Designing a minibinder against QatB

The binding site on QatB, a protein associated with the Qat anti-phage system of Pseudomonadaceae, poses a problem of mixed chemistry. Its largely helical surface sets nonpolar side chains among amides and carboxylates. Covering nonpolar groups is generally favorable, whereas stripping water from polar ones has a cost, and a binder must manage both at once.

Target sequence: MGASRATASKLLSFFGDVQRNGAAETLRRLQLTVAPGQPASQVLLTLLEFICPPGGAIDEGVARQAALNTIAELDEAGSGSFEDMTQADRQNFFLDFVANSIESMIMADLGGRGITIPDDVEAVERIQSQLSSFIMGCTRGQLANRLEQWPAPTDQEVNQVTSAIYEAAFDLIATAAEGLE

Starting minibinder, 73 residues: SSFERRFERLADRAYRIIRILRRVRAEGLFTPALRRTARNLREWLESQVARSGGSPALRRRFEQLAEQLRQII

A model of the two together, with the target as the first chain:
């Protein structure tokens, strides 16, 4: 059971509810109170409790950090209020979260599989730096237009795309690591 | 190293979250949900202190961030 997939599913469902029922009704169902004009980053940080389980497992920590990273990026960009987020803004947040989650999962799995990265392997480090650009490009290329279409993607569709991007990115770095041996 | 740069970036992001939490607290909007989020982040930062034995500077930075969260919680 992947905590990042569960969090992605809950986030997609939450944003779907916002689109259908409006922000205020959706937040009320979660028993969240939002002040008028409250910045989106603050509201989304409050939401984190409900979309990321509080468990201590490694994959749960990865999901929480991916969500926190995405919230921090949104705040840095100077987001407006939560109530003024457009559908495009919510879709961009979701895509950024998916990309951040895939990268974080790959990094955790490399360590878990005992793949050794020697201190003087600069080529491997450069490939790892390029990995995030690859993941983001694939995530946006596969999902951005799909998110604009009716009917909205199912959890299963998002999970298939996420898994495919994960496998492609992992194969890329594993092949690069093999070539350095 | 790329490993150290990743951890520095994680620390920068944690610091920005702490700034958000301080702002929310000053505005009287610090909910129980945000308190739980702050506790989870503090626990994560403390776990990184244990895992960052290769860089005393990173260890100190994660300790400072965790202490800032203790003051907020």

All structures and binding effects described here were computed, and experiments would be needed to confirm them. Each candidate was made from the running best and compared with it.

1. The first candidate carried L10->Q in binder helix 1, where leucine had only grazed target Q65 and N69. The modelled interface improved greatly, and this became the running best. Glutamine formed a hydrogen bond to target N69, although binder L29, R36 and T37 lost packing contacts elsewhere. An amide probably suited these polar neighbors better than a hydrocarbon that could offer them no hydrogen bond.

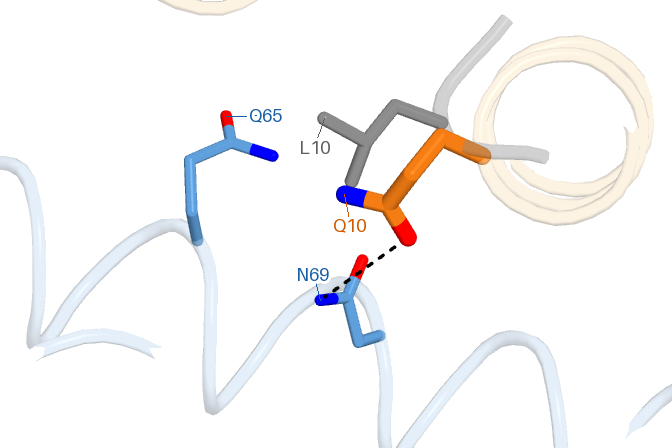
L10->Q beside target Q65 and N69, with the old side chain in gray, the new one in orange and target residues in blue. Throughout, dashed lines are the polar contacts of just the one model drawn; the discussion ignores those that don't recur across predictions.

2. Q10->E replaced the amide bonded to target N69 with a carboxylate of similar shape. The mutation was predicted to be neutral, and glutamine stayed. Glutamate also bonded to N69, suggesting that accepting a hydrogen bond mattered more here than being uncharged.

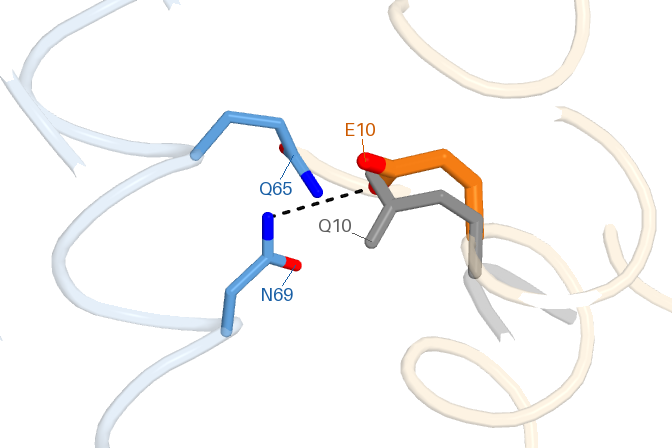
Q10->E with target Q65 and N69.

3. I20->L changed a helix 1 residue that lay against target S41, Q42, L45 and D75. It was predicted to destabilize the complex severely and was dropped. Leucine kept only S41 and L45, while binder R16 lost its salt bridge to target D75 and binder R13 and I17 also lost contacts. Simply moving the side chain's branch point seems to have disturbed the seating of the helix.

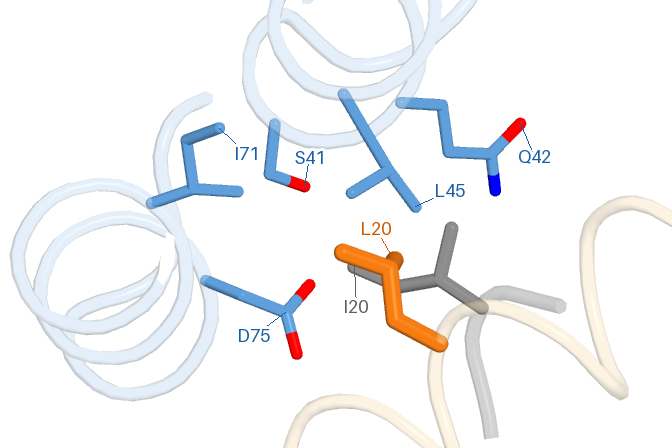
I20->L among target S41, Q42, L45, I71 and D75.

4. One turn farther along helix 1, V24->L enlarged a side chain resting on target Q42. This was expected to enhance affinity, and the candidate became the running best. Leucine had the same partner, so the contacts did not explain the gain, though its longer reach may have allowed a closer fit.

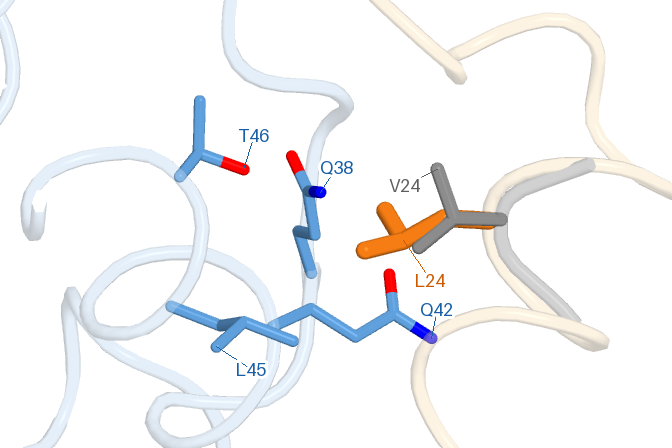
V24->L near target Q38, Q42, L45 and T46.

5. R6->Y/R13->K altered two arginines in helix 1. R6 had formed a salt bridge with target E103, while R13 had touched target N69 and A72 and paired with E73. Together the mutations were predicted to stabilize the complex, and both were carried forward. Tyrosine lay against target E103, M107 and Q128, and lysine preserved the contacts of R13. Binder F3 also gained target L110 and I173, and binder Q10 regained its hydrogen bond to N69. Broader packing around the aromatic rings was a plausible cause, although the tyrosine was never introduced alone.

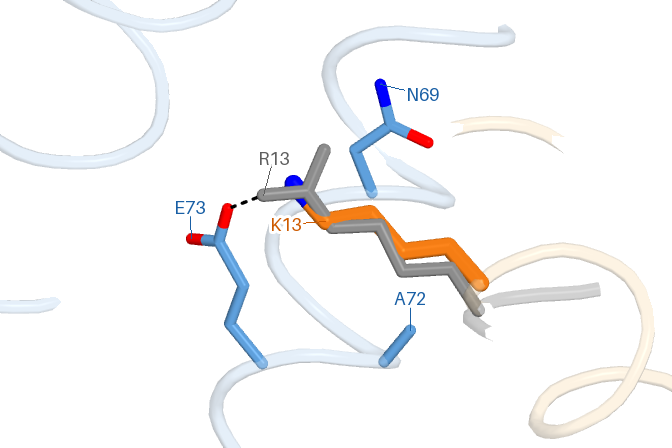
R13->K with target N69, A72 and E73.

6. I20->P placed proline where isoleucine had met target Q42, L45 and D75. The modelled interface deteriorated sharply, and isoleucine was retained. No reliable bound arrangement emerged, so new contacts could not be assigned. Proline lacks a backbone amide hydrogen and probably distorted helix 1.

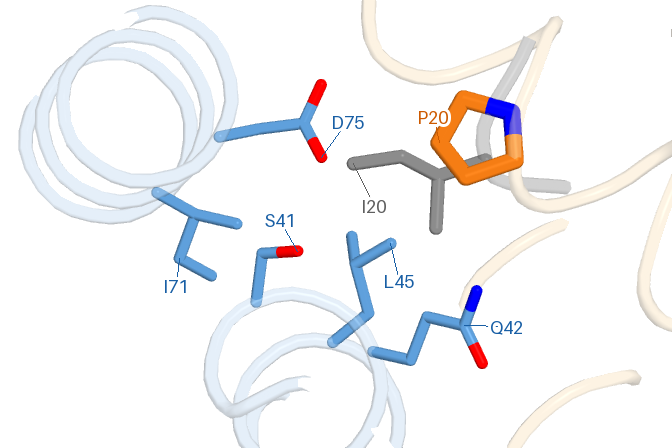
I20->P with target S41, Q42, L45, I71 and D75.

7. K13->R restored the original residue where lysine touched target N69, A72 and E73. Predicted binding was essentially unchanged, and lysine remained. Arginine made the same contacts, including the salt bridge to E73. Either cation apparently served, which pointed to tyrosine as the source of the gain in candidate 5.

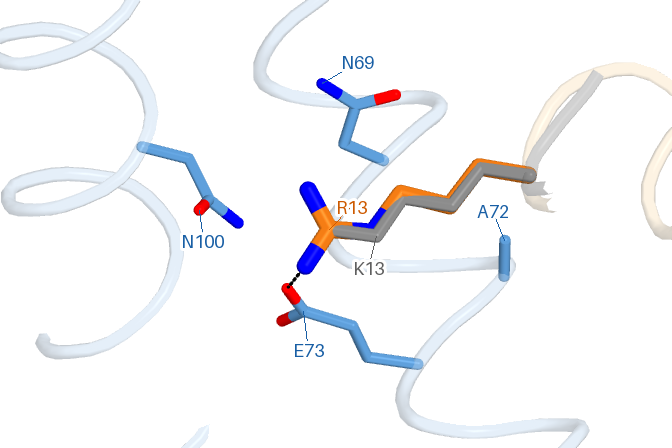
K13->R near target N69, A72, E73 and N100.

8. I20->R introduced a charge at the position facing target Q42, L45 and D75. The mutation was predicted to impair binding and was not kept. Arginine nevertheless touched L45, hydrogen-bonded to Q42 and formed a salt bridge with D75. Elsewhere, binder F3 gained target I127 and binder L34 lost target T46. The new polar bonds may not have repaid the cost of partly dehydrating the charge.

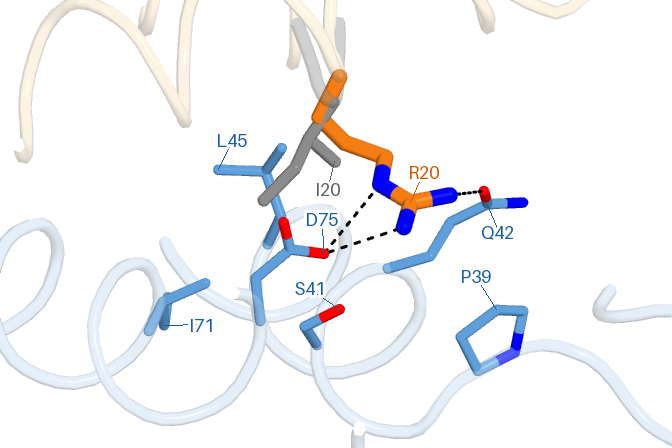
I20->R among target S41, Q42, L45, I71 and D75.

9. With I20->M, an unbranched side chain replaced the isoleucine contacting target Q42, L45 and D75. The predicted effect was neutral, leaving the running best in place. Methionine kept those partners and added target S41 and I71. Being both nonpolar and flexible, it could probably adapt to a space that suited neither leucine's shape nor arginine's charge.

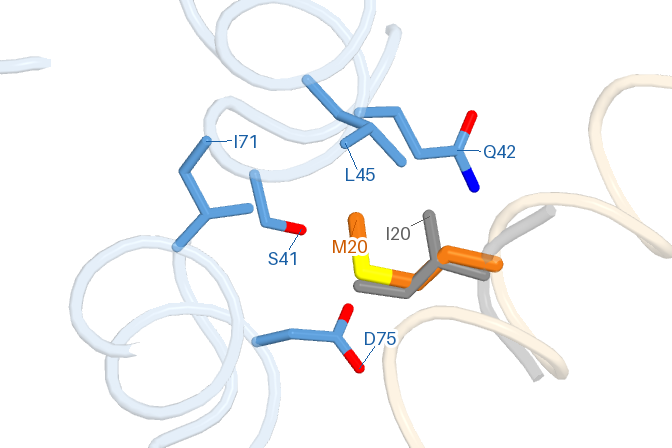
I20->M beside target S41, Q42, L45, I71 and D75.

10. In binder helix 2, T37->W replaced a threonine in faint contact with target L45, L48, E49 and L68. The candidate was expected to have greatly reduced affinity and was discarded. Tryptophan pressed against target L48, E49, C52 and R64, and binder Q10 gained a hydrogen bond to target Q65, but binder L41 lost target L68. The bulky ring may have wedged helix 2 out of position.

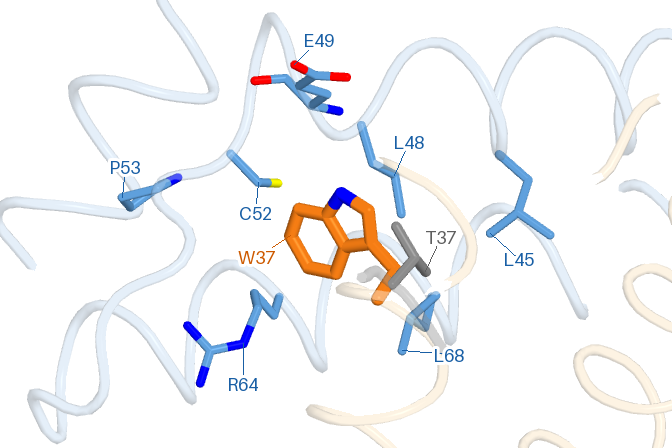
T37->W with target L48, E49, C52, R64 and L68.

11. T37->K exchanged the same loosely engaged threonine, near target L48 and E49, for a long cation. This was predicted to be deleterious, so threonine stayed. Lysine contacted L48 and formed a salt bridge with E49, while binder R16 lost its packing against target D75. Taken with the tryptophan result, this suggested limited room at position 37.

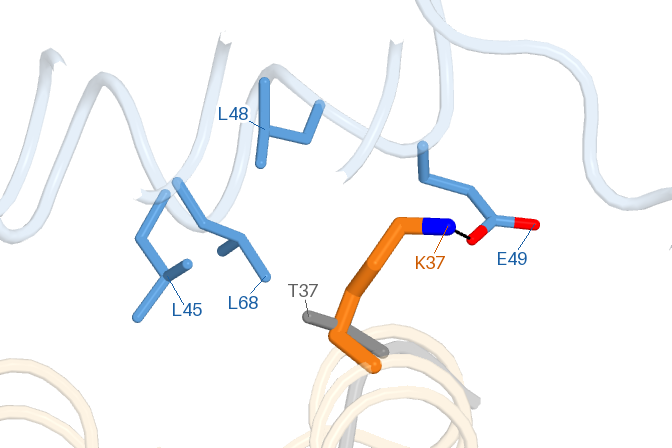
T37->K near target L45, L48, E49 and L68.

12. Q10->K/R23->H changed two helix 1 residues, the glutamine bonded to target N69 and an arginine that brushed target Q42 and D75. The pair was predicted to destabilize the complex, and neither was adopted. Lysine made only marginal contact with N69, as did histidine with Q42. Loss of the hydrogen bond would fit the other results at position 10, but a contribution from histidine could not be excluded.

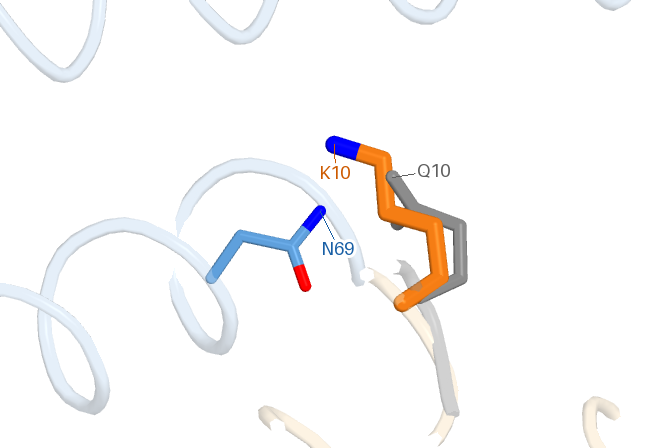
Q10->K beside target N69.

13. L34->A shortened a helix 2 side chain that lay on target L45 and T46. The modelled interface neither improved nor deteriorated appreciably, and leucine was kept. Alanine scarcely reached L45, but binder T37 now settled against that residue, perhaps compensating.

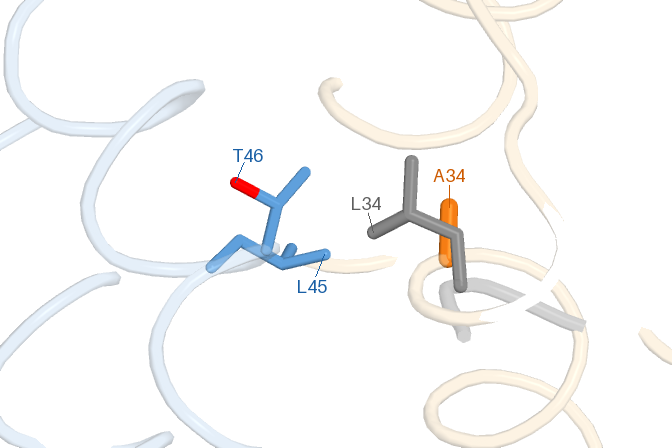
L34->A with target L45 and T46.

14. In the loop after binder helix 1, L29->S replaced a leucine that only skimmed target Q38. It was predicted to be neutral and was not carried forward. Serine had no persistent target partner, and binder R16 lost packing against target D75. This loop position probably contributed little to the interface.

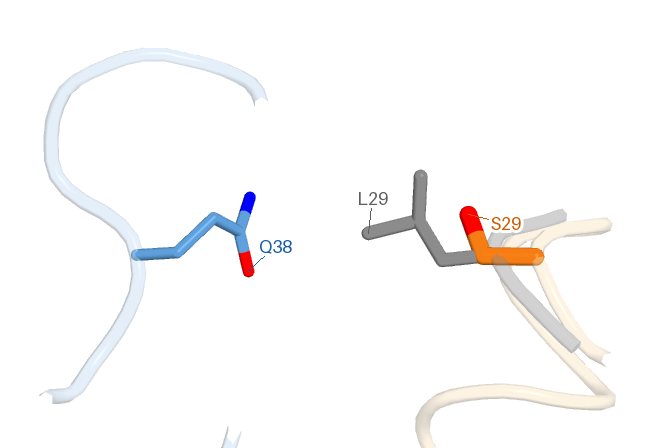
L29->S near target Q38.

15. I17->T/W44->Y spanned helices 1 and 2. I17 had nestled among target L45, L68, I71 and A72, and W44 had leaned on target Q65. The combination was expected to reduce affinity and was set aside. Threonine retained only L45, whereas tyrosine still met Q65. A smaller, polar residue in the nonpolar patch was the likelier cause, though neither mutation was tested separately.

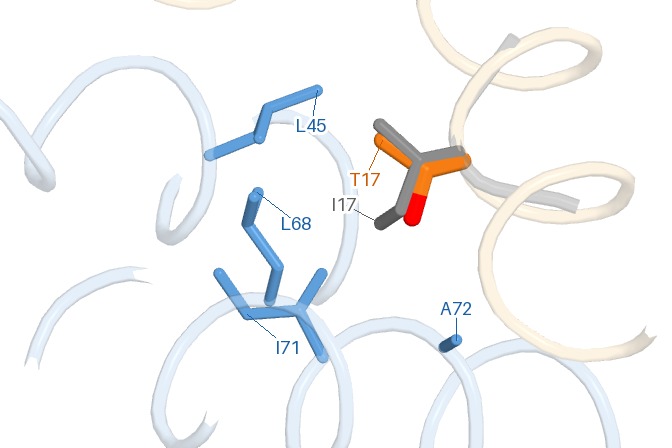
I17->T among target L45, L68, I71 and A72.

16. L34->R put a charge in place of the leucine covering target L45 and T46. The modelled interface deteriorated, and the running best stood. Arginine hydrogen-bonded to target Q38, T46 and the backbone of Q42, but binder I20 lost contact with target Q42 and L45. Since alanine had been tolerated, the penalty probably came from arginine's intrusion more than from leucine's absence.

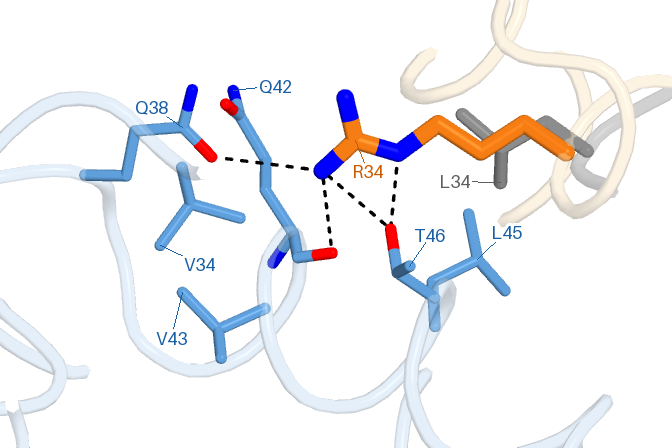
L34->R with target Q38, Q42, L45 and T46.

17. Near the binder's N terminus, S2->M lengthened a loop residue that lightly touched target I117, D119 and V124. No real change in affinity was predicted, and serine remained. Methionine rested against I117, but a contact from a potentially mobile chain end may have been worth little.

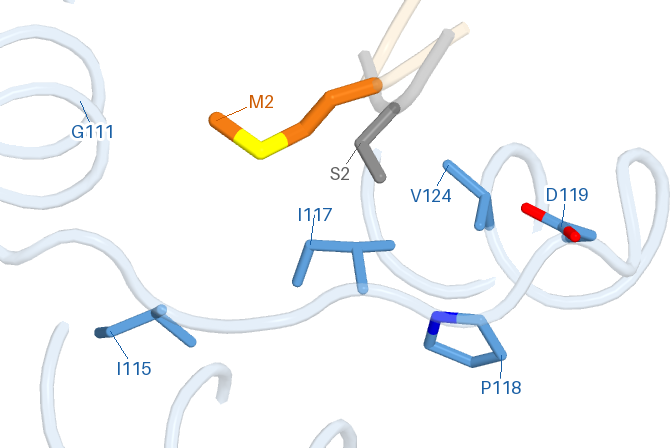
S2->M near target I117, D119 and V124.

The best design overall was candidate 5, carrying R6->Y/L10->Q/R13->K/V24->L. It was predicted to bind far better than the starting design, and its interface was modelled with confidence.

Final sequence: SSFERYFERQADKAYRIIRILRRLRAEGLFTPALRRTARNLREWLESQVARSGGSPALRRRFEQLAEQLRQII

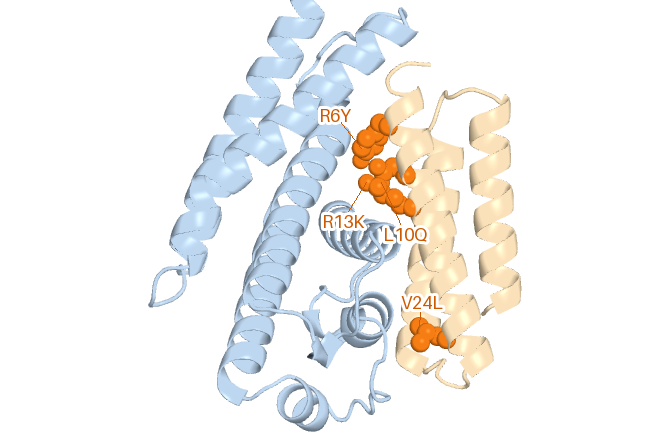
The final complex, with the target in pale blue, the binder in pale orange and side chains that differ from the start as orange spheres.

The predictions favored a binder whose first helix matched each stretch of the target's chemistry. At one end, aromatic binder residues F3 and Y6 covered the region around target M107 and Q128. In the middle, position 10 was best served by a hydrogen-bond acceptor for target N69, either glutamine or glutamate. Lysine or arginine at 13 paired with target E73, and binder R16 paired with target D75. Farther along, the models favored nonpolar side chains over target Q42, L45, L68 and I71: isoleucine at 17, isoleucine or methionine at 20, and leucine at 24. The roles of F3 and R16 rested on contacts alone, and that of I17 on contacts and a double mutation.

The predictions disfavored leucine, proline or arginine at binder position 20, long or bulky residues at 37, and arginine at 34, while the substitutions tried at 2 and 29 made little difference. Several candidates gained hydrogen bonds or salt bridges yet lost predicted affinity, so a new contact had to be weighed against the packing it disturbed elsewhere.